Client: Which surface of the target does this minibinder cover?

Consultant: It covers an exposed strand and the neighbouring helix of adenosylmethionine decarboxylase from the DPANN group. All structures and outcomes here come from computation, not from an assay.

Client: The target sequence is: MKMGMGTHLLVNLYGCPVELLKKSKLVLKLLNETVKEAKLHKVGESEHQFKPYGATAFVLLAESHISIHTWPEKNGMAALDIFTCGKEGDAYEAFKVLTKKFKPTKIEIKRVKR

The starting binder is: PSEEDARAVLEPFMRKNPDGSVTIGMKDGVPEARRRFAGDDAPPSEVHDELRNVIPDIFDWGSSGSEADEQRAIRSLLRSVARYKRRAARRNQ

Backbone model:
Amino acid sequence: MKMGMGTHLLVNLYGCPVELLKKSKLVLKLLNETVKEAKLHKVGESEHQFKPYGATAFVLLAESHISIHTWPEKNGMAALDIFTCGKEGDAYEAFKVLTKKFKPTKIEIKRVKR
Amino acid sequence: PSEEDARAVLEPFMRKNPDGSVTIGMKDGVPEARRRFAGDDAPPSEVHDELRNVIPDIFDWGSSGSEADEQRAIRSLLRSVARYKRRAARRNQ
């Protein structure tokens, strides 16, 4: 097994249902559900509501973080940052769960080993 | 299965980008494979679940992951596509 500081997934989502991306509280709720279903340890959260719609949301994990920024007006676009310091599969599990929650029609994903 | 056969199966799901990222087409939370293999038909739900579960393995293939992980992902995907093709053939008979 390779030693490193963690797995960083940079994810762009396209074509998400716009209603899932408009309100920061719903976006944060979907992130919290993702963290719980992927069995990650949440230790904090923050969110910001943009006008008229769009959100930034952040979940602090014991082992790093998940962040999202949404542009519902740009054909349901979102950018996510998934960083886990534990097992590499933790980041992929979070990725799999969030694709079910946000329902994109296209994904761009890049892995950076830290 | 040969690497050429595996590549032909994987190309409908994903596109490698010059920067090392991978683009995956999706519908309703699953890779957009059914347009390539079944025309207008949706694949069976069993095949959908299998394709979704190989997304990390497809990413490893497209992101220069280990050769062993890539081969495992290719084999899993080929089994799912074979099951899908058999089910589609029965529907057309």

How do they meet?

Consultant: Binder Val22, Ile24 and Met26 form backbone hydrogen bonds with target Ile109, Ile107 and Thr105, respectively, pairing the binder's second strand with the target's strand. From the binder's third helix, Arg52 rests on target Lys100, Ile55 on Phe95, and Pro56 and Phe59 on Tyr92, while Asp60 forms a salt bridge with target Arg111. This design is the reference until a better one takes over.

Client: Assume Asp19Leu + Asn53His is introduced in the binder. Is binding predicted to drop?

Consultant: Yes, it is predicted to drop. In the reference, loop residue Asp19 only grazes target Lys110, as third-helix Asn53 does target Lys96. The variant cannot be placed reliably on the target, and such faint contacts do not explain why.

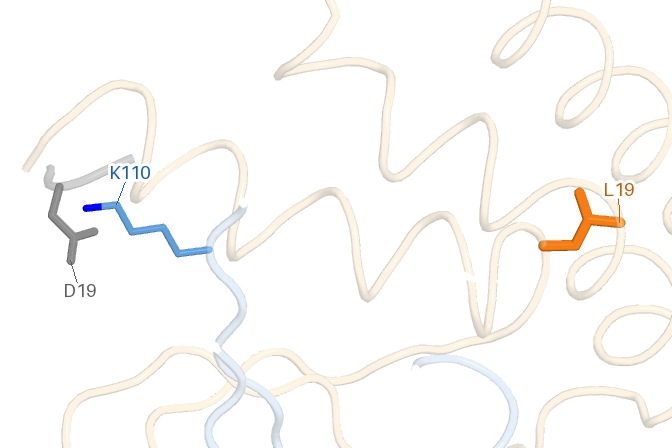
Asp19Leu is overlaid on the reference pose near target Lys110, with the old side chain gray, the new one orange and the target blue. Only one of the repeated predictions is pictured each time, with dashes for its possible hydrogen bonds; the text counts only contacts that most of the models share.

Client: Does Phe59Met + Asp60Tyr compromise predicted recognition of the target?

Consultant: No, predicted recognition is about the same, so the reference stays. Met59 keeps the ring's contacts with target Tyr92 and Ile109 but loses Lys110 and Arg111. Tyr60 gives up the salt bridge and leans on target Tyr92, which binder Pro56 leaves as the pose shifts. The new packing may offset the losses.

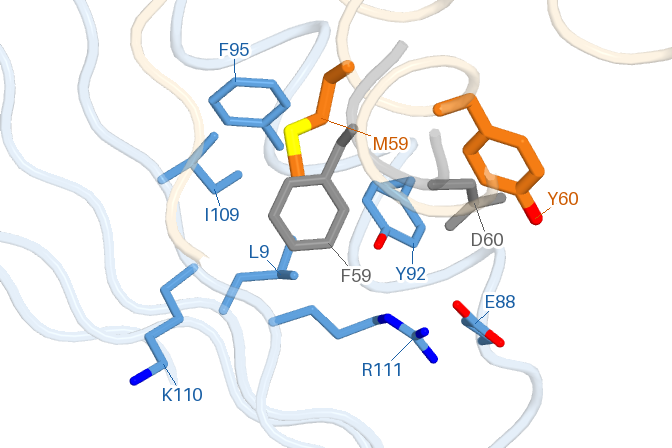
Phe59Met + Asp60Tyr appears with target Tyr92, Ile109, Lys110 and Arg111.

Client: For predicted binding, is Met26Lys an upgrade or a downgrade?

Consultant: A downgrade. Met26, in the second helix, lies against target Thr105 as well as bonding to its backbone. Lysine yields no dependable pose, perhaps because a charge sits poorly where a nonpolar chain packs.

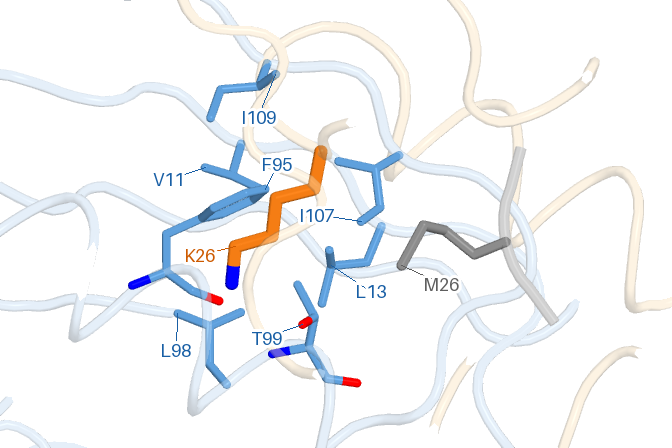
Met26Lys is overlaid on the reference pose, with target Phe95, Thr99 and Ile107.

Client: Does Asp19Glu + Phe59Ala impair modelled binding?

Consultant: Yes, modelled binding is impaired, and the binder's placement becomes uncertain. Alanine removes the ring that spans target Tyr92, Ile109, Lys110 and Arg111. That could be costly, but this trial cannot separate it from the loop replacement.

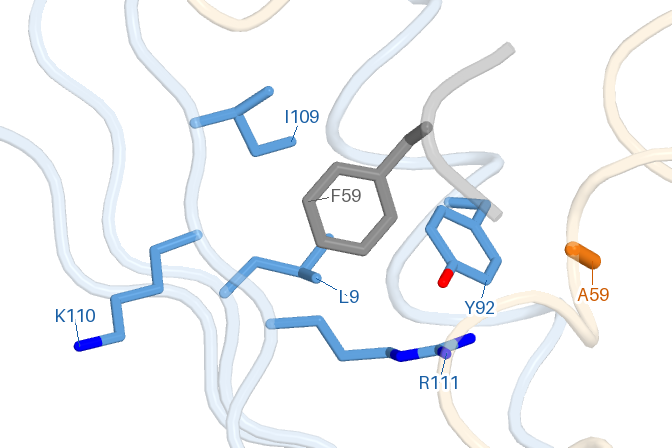
Phe59Ala is overlaid on the reference pose beside target Tyr92, Ile109 and Arg111.

Client: Suppose the binder carries Asp19Ala + Asp60Leu. Is binding expected to fall?

Consultant: Yes, it is expected to fall, with no trustworthy pose. Both replacements remove an acid near a basic target residue, Lys110 or Arg111, and leucine cannot form the salt bridge. Lost charge attraction is plausible, though neither replacement is isolated.

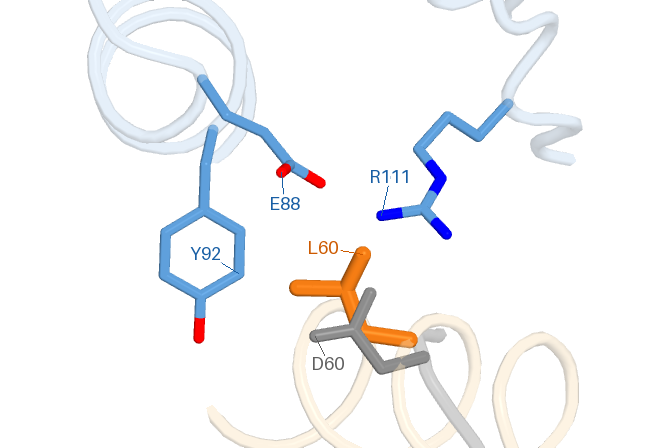
Asp60Leu appears with target Glu88, Tyr92 and Arg111.

Client: Is Asp19Gly + Phe59Tyr predicted to compromise recognition?

Consultant: Yes, predicted recognition is compromised, and the complex is poorly defined. Glycine may loosen the loop by target Lys110, or tyrosine's hydroxyl may fit badly near target Tyr92 and Ile109.

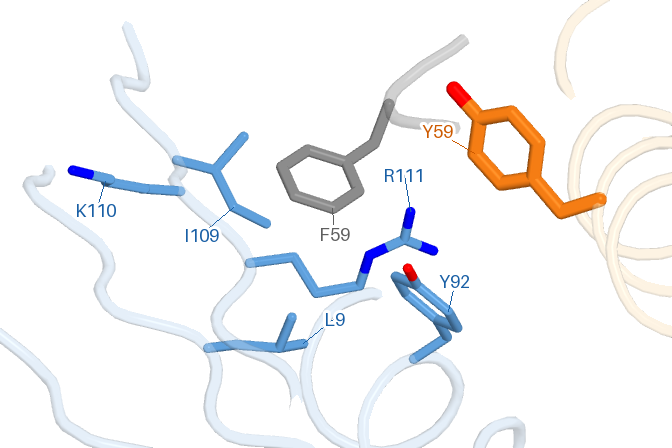
Phe59Tyr is overlaid on the reference pose beside target Tyr92, Ile109 and Arg111.

Client: Is Phe59Lys an upgrade or a downgrade for computed binding?

Consultant: A downgrade, with no reliable placement. This single replacement suggests that the patch around target Tyr92 and Ile109 prefers a nonpolar partner. Target Arg111 may also repel the new positive charge.

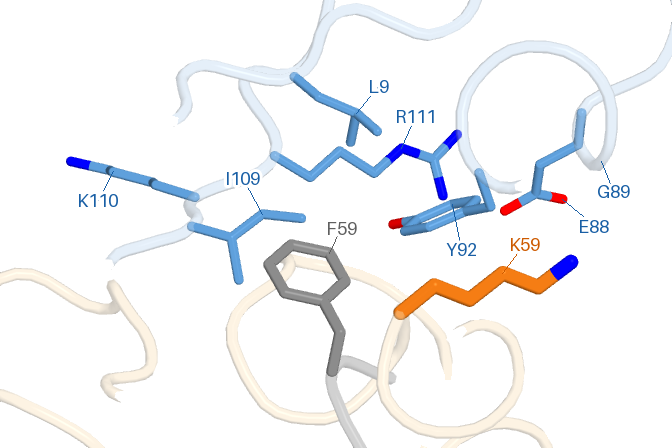
Phe59Lys appears with target Tyr92, Ile109, Lys110 and Arg111.

Client: Does Ser21Trp impair predicted binding?

Consultant: Yes, predicted binding suffers. Ser21, on the pairing strand, sits against target Lys110. Tryptophan may be too bulky there, although its contacts are too uncertain to read.

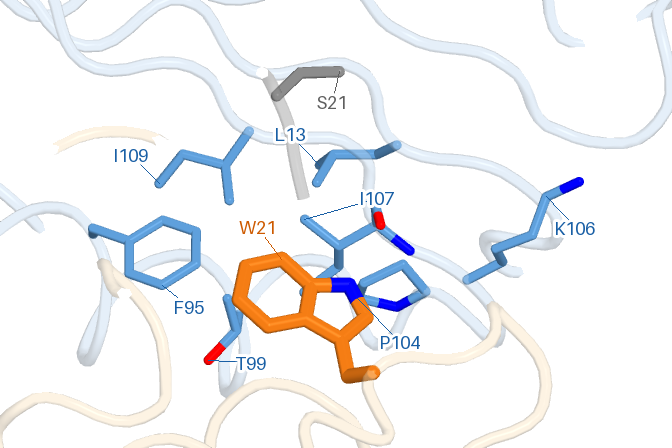
Ser21Trp is overlaid on the reference pose, with target Lys106, Ile107 and Ile109.

Client: Assume Ser21Met instead. Is binding predicted to drop?

Consultant: Yes, a drop is predicted, again without a settled pose. Even a flexible chain fails to stand in for serine beside target Lys110, so small size or the hydroxyl may matter.

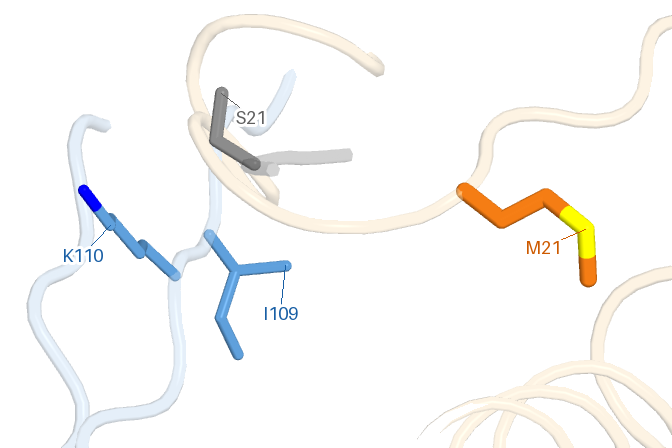
Ser21Met is overlaid on the reference pose near target Ile109 and Lys110.

Client: Does Ser21His compromise modelled recognition?

Consultant: Yes, modelled recognition is compromised, and no clear arrangement emerges. Histidine is polar, so polarity alone seems insufficient next to target Lys110. All three replacements are larger than serine, which suggests limited room.

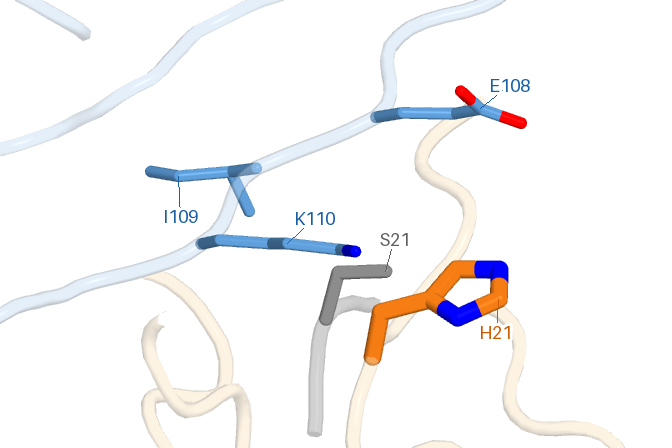
Ser21His appears with target Glu108, Ile109 and Lys110.

Client: For expected binding, is Asp19Glu alone an upgrade or a downgrade?

Consultant: A downgrade, leaving the pose in doubt. Glutamate keeps the charge and adds one carbon, so the loop may depend on aspartate's geometry; the light contact with target Lys110 explains little. The earlier Asp19Glu + Phe59Ala result therefore cannot be pinned on alanine.

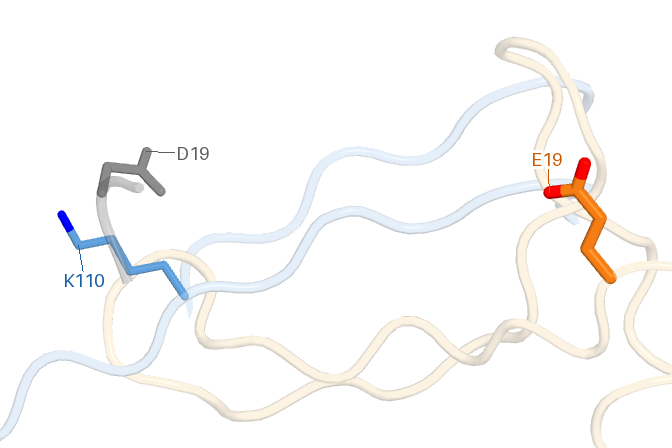
Asp19Glu is overlaid on the reference pose near target Lys110.

Client: Does Gly25Asp + Arg52Ala impair predicted binding?

Consultant: No, predicted binding improves greatly, and this becomes the reference. On the strand, Gly25 brushes target Thr105 and Lys106, and Asp25 only Thr105. Ala52 keeps the contact with target Lys100 and adds Thr99. The pose shifts: binder Lys27 gains a backbone hydrogen bond with target Thr105, binder His48 settles against target Thr99 and Lys103, and binder Ser21 leaves target Lys110. A smaller residue at 52 may let the helices approach, and both replacements make the binder more negative opposite a lysine-rich surface. Neither can take sole credit.

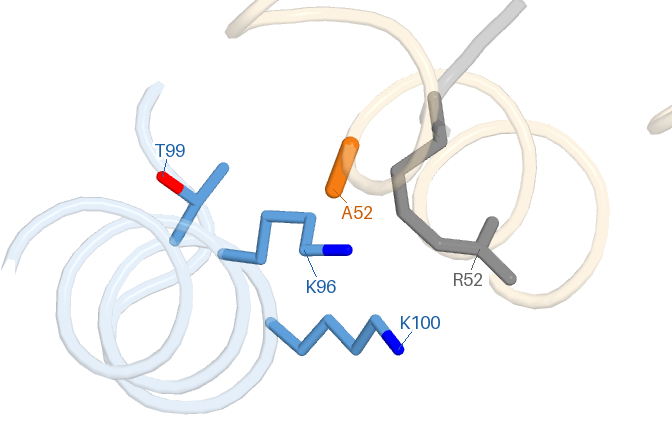
Arg52Ala appears with target Lys96, Thr99 and Lys100.

Client: Suppose Val22Arg + Met26Asn is added to that reference. Is binding expected to drop?

Consultant: Yes, it is expected to drop sharply. Both positions keep their backbone bonds, to target Ile109 and Thr105. However, binder Lys27 loses its bond to Thr105, and binder His48 moves from target Thr99 and Lys103 to Ile107. Added contacts from binder Ser21 and Asp25 do not compensate. The original nonpolar side chains may help seat the binder.

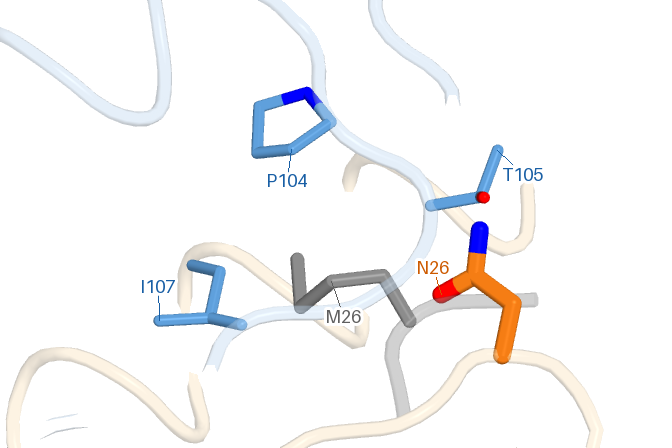
Met26Asn appears with target Pro104, Thr105 and Ile107.

Client: Does Phe59Val + Asp60Tyr compromise computed recognition?

Consultant: Yes, computed recognition is compromised. Val59 reaches target Ile109 and Arg111 but loses Tyr92 and Lys110, while Tyr60 forfeits the salt bridge without finding a stable partner. Binder Lys27 and His48 also lose hydrogen bonds, though Ser21 and Met26 gain packing. Methionine's greater reach may explain why it is tolerated beside Tyr60, but the two trials have different references.

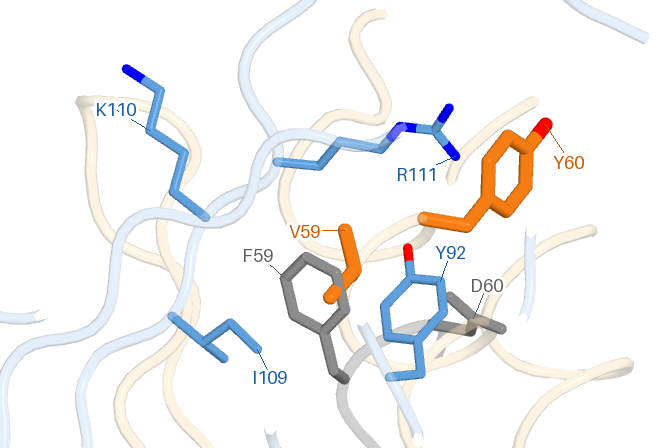
Phe59Val + Asp60Tyr appears with target Tyr92, Ile109, Lys110 and Arg111.

Client: For predicted binding, is Phe13Met an upgrade or a downgrade?

Consultant: A large upgrade, and the new reference. Neither side chain at this first-helix position touches the target consistently, so contacts do not explain the gain. Altered packing within the binder is one possibility.

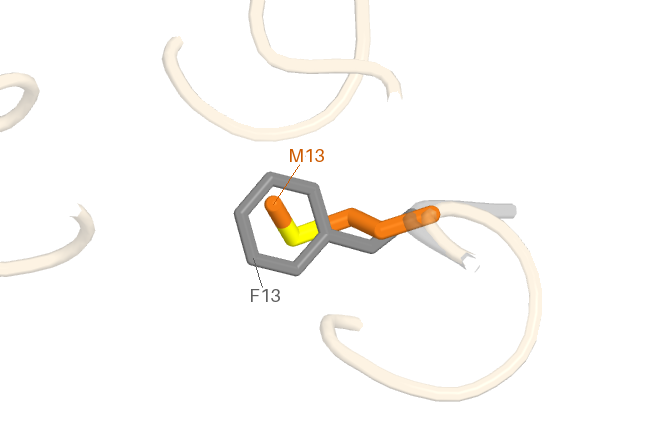
Phe13Met is shown with no target residue close enough to draw.

Client: Does Ile24Lys impair modelled binding?

Consultant: Yes, modelled binding is severely impaired. The strand's backbone bond to target Ile107 survives. Binder Ile55 loses target Thr99, while binder Thr23 and Pro56 gain target Glu108 and Phe95. These modest changes hardly account for the loss; a charge may disturb nonpolar packing beside the paired strands.

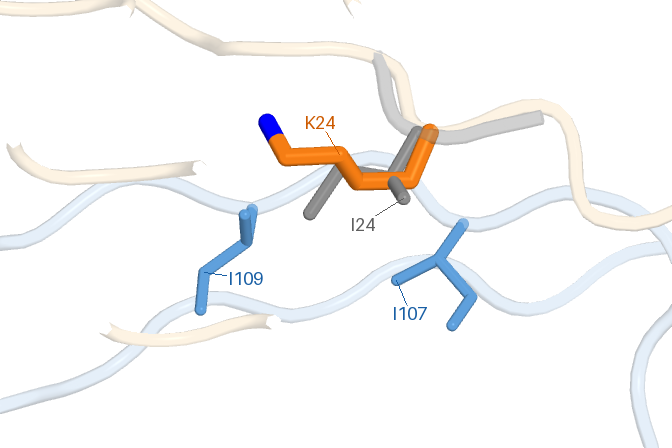
Ile24Lys appears with target Ile107 and Ile109.

Client: Assume Phe37Leu + Ile55Leu is introduced. Is binding predicted to drop?

Consultant: No, it is predicted to rise, and both replacements are kept. Position 37, in the second helix, has no lasting target contact before or after. Leu55 retains target Phe95 and Thr99 and adds Ile107, which binder Met26 now also reaches. Leucine's branching may fill this nonpolar patch better, though position 37 could contribute indirectly.

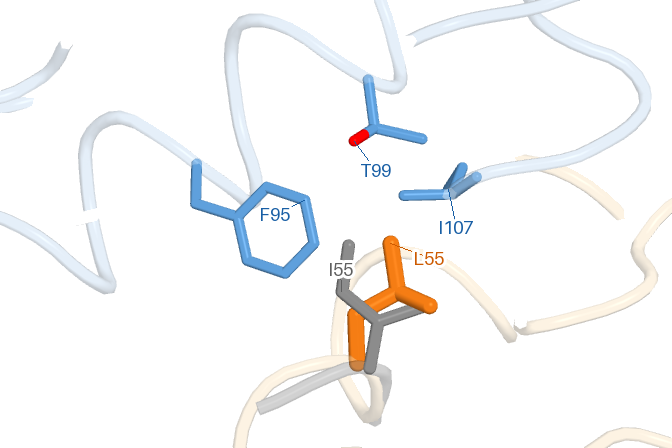
Ile55Leu appears with target Phe95, Thr99 and Ile107.

Client: Which design ranks highest overall?

Consultant: The one carrying Phe13Met + Gly25Asp + Phe37Leu + Arg52Ala + Ile55Leu, with a confidently modelled interface and predicted binding far better than the start. Its sequence is: PSEEDARAVLEPMMRKNPDGSVTIDMKDGVPEARRRLAGDDAPPSEVHDELANVLPDIFDWGSSGSEADEQRAIRSLLRSVARYKRRAARRNQ

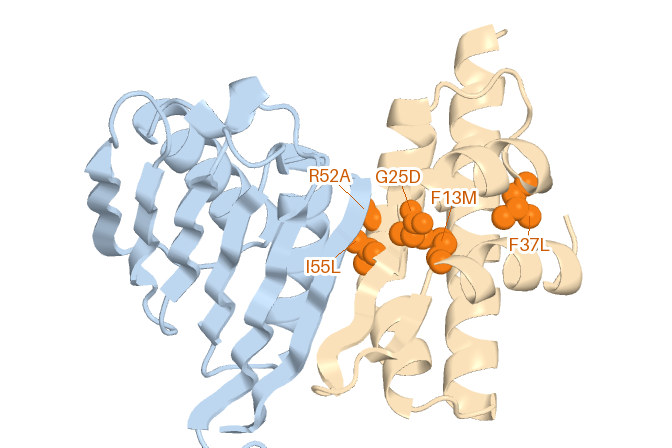
The final complex shows the target in pale blue and the binder in pale orange, with side chains that differ from the start as orange spheres.

Client: What does this target want from a binder?

Consultant: The predictions favor backbone pairing from binder positions 22, 24, 26 and 27 to target Ile109, Ile107 and Thr105, with nonpolar side chains at the first three. Alongside, they favor a helix offering His48 and a small Ala52 to target Thr99, Leu55 to target Phe95 and Ile107, and a large nonpolar residue at 59 to target Tyr92 and Ile109. Binder Asp60 pairs with target Arg111, although one variant holds level without it. Met13 helps from outside the interface, while Asp25 and Leu37, like Ala52 and Leu55, are supported only in pairs.

They disfavor replacing binder Asp19, enlarging Ser21, or putting lysine at 24, 26 or 59 against this already positive surface.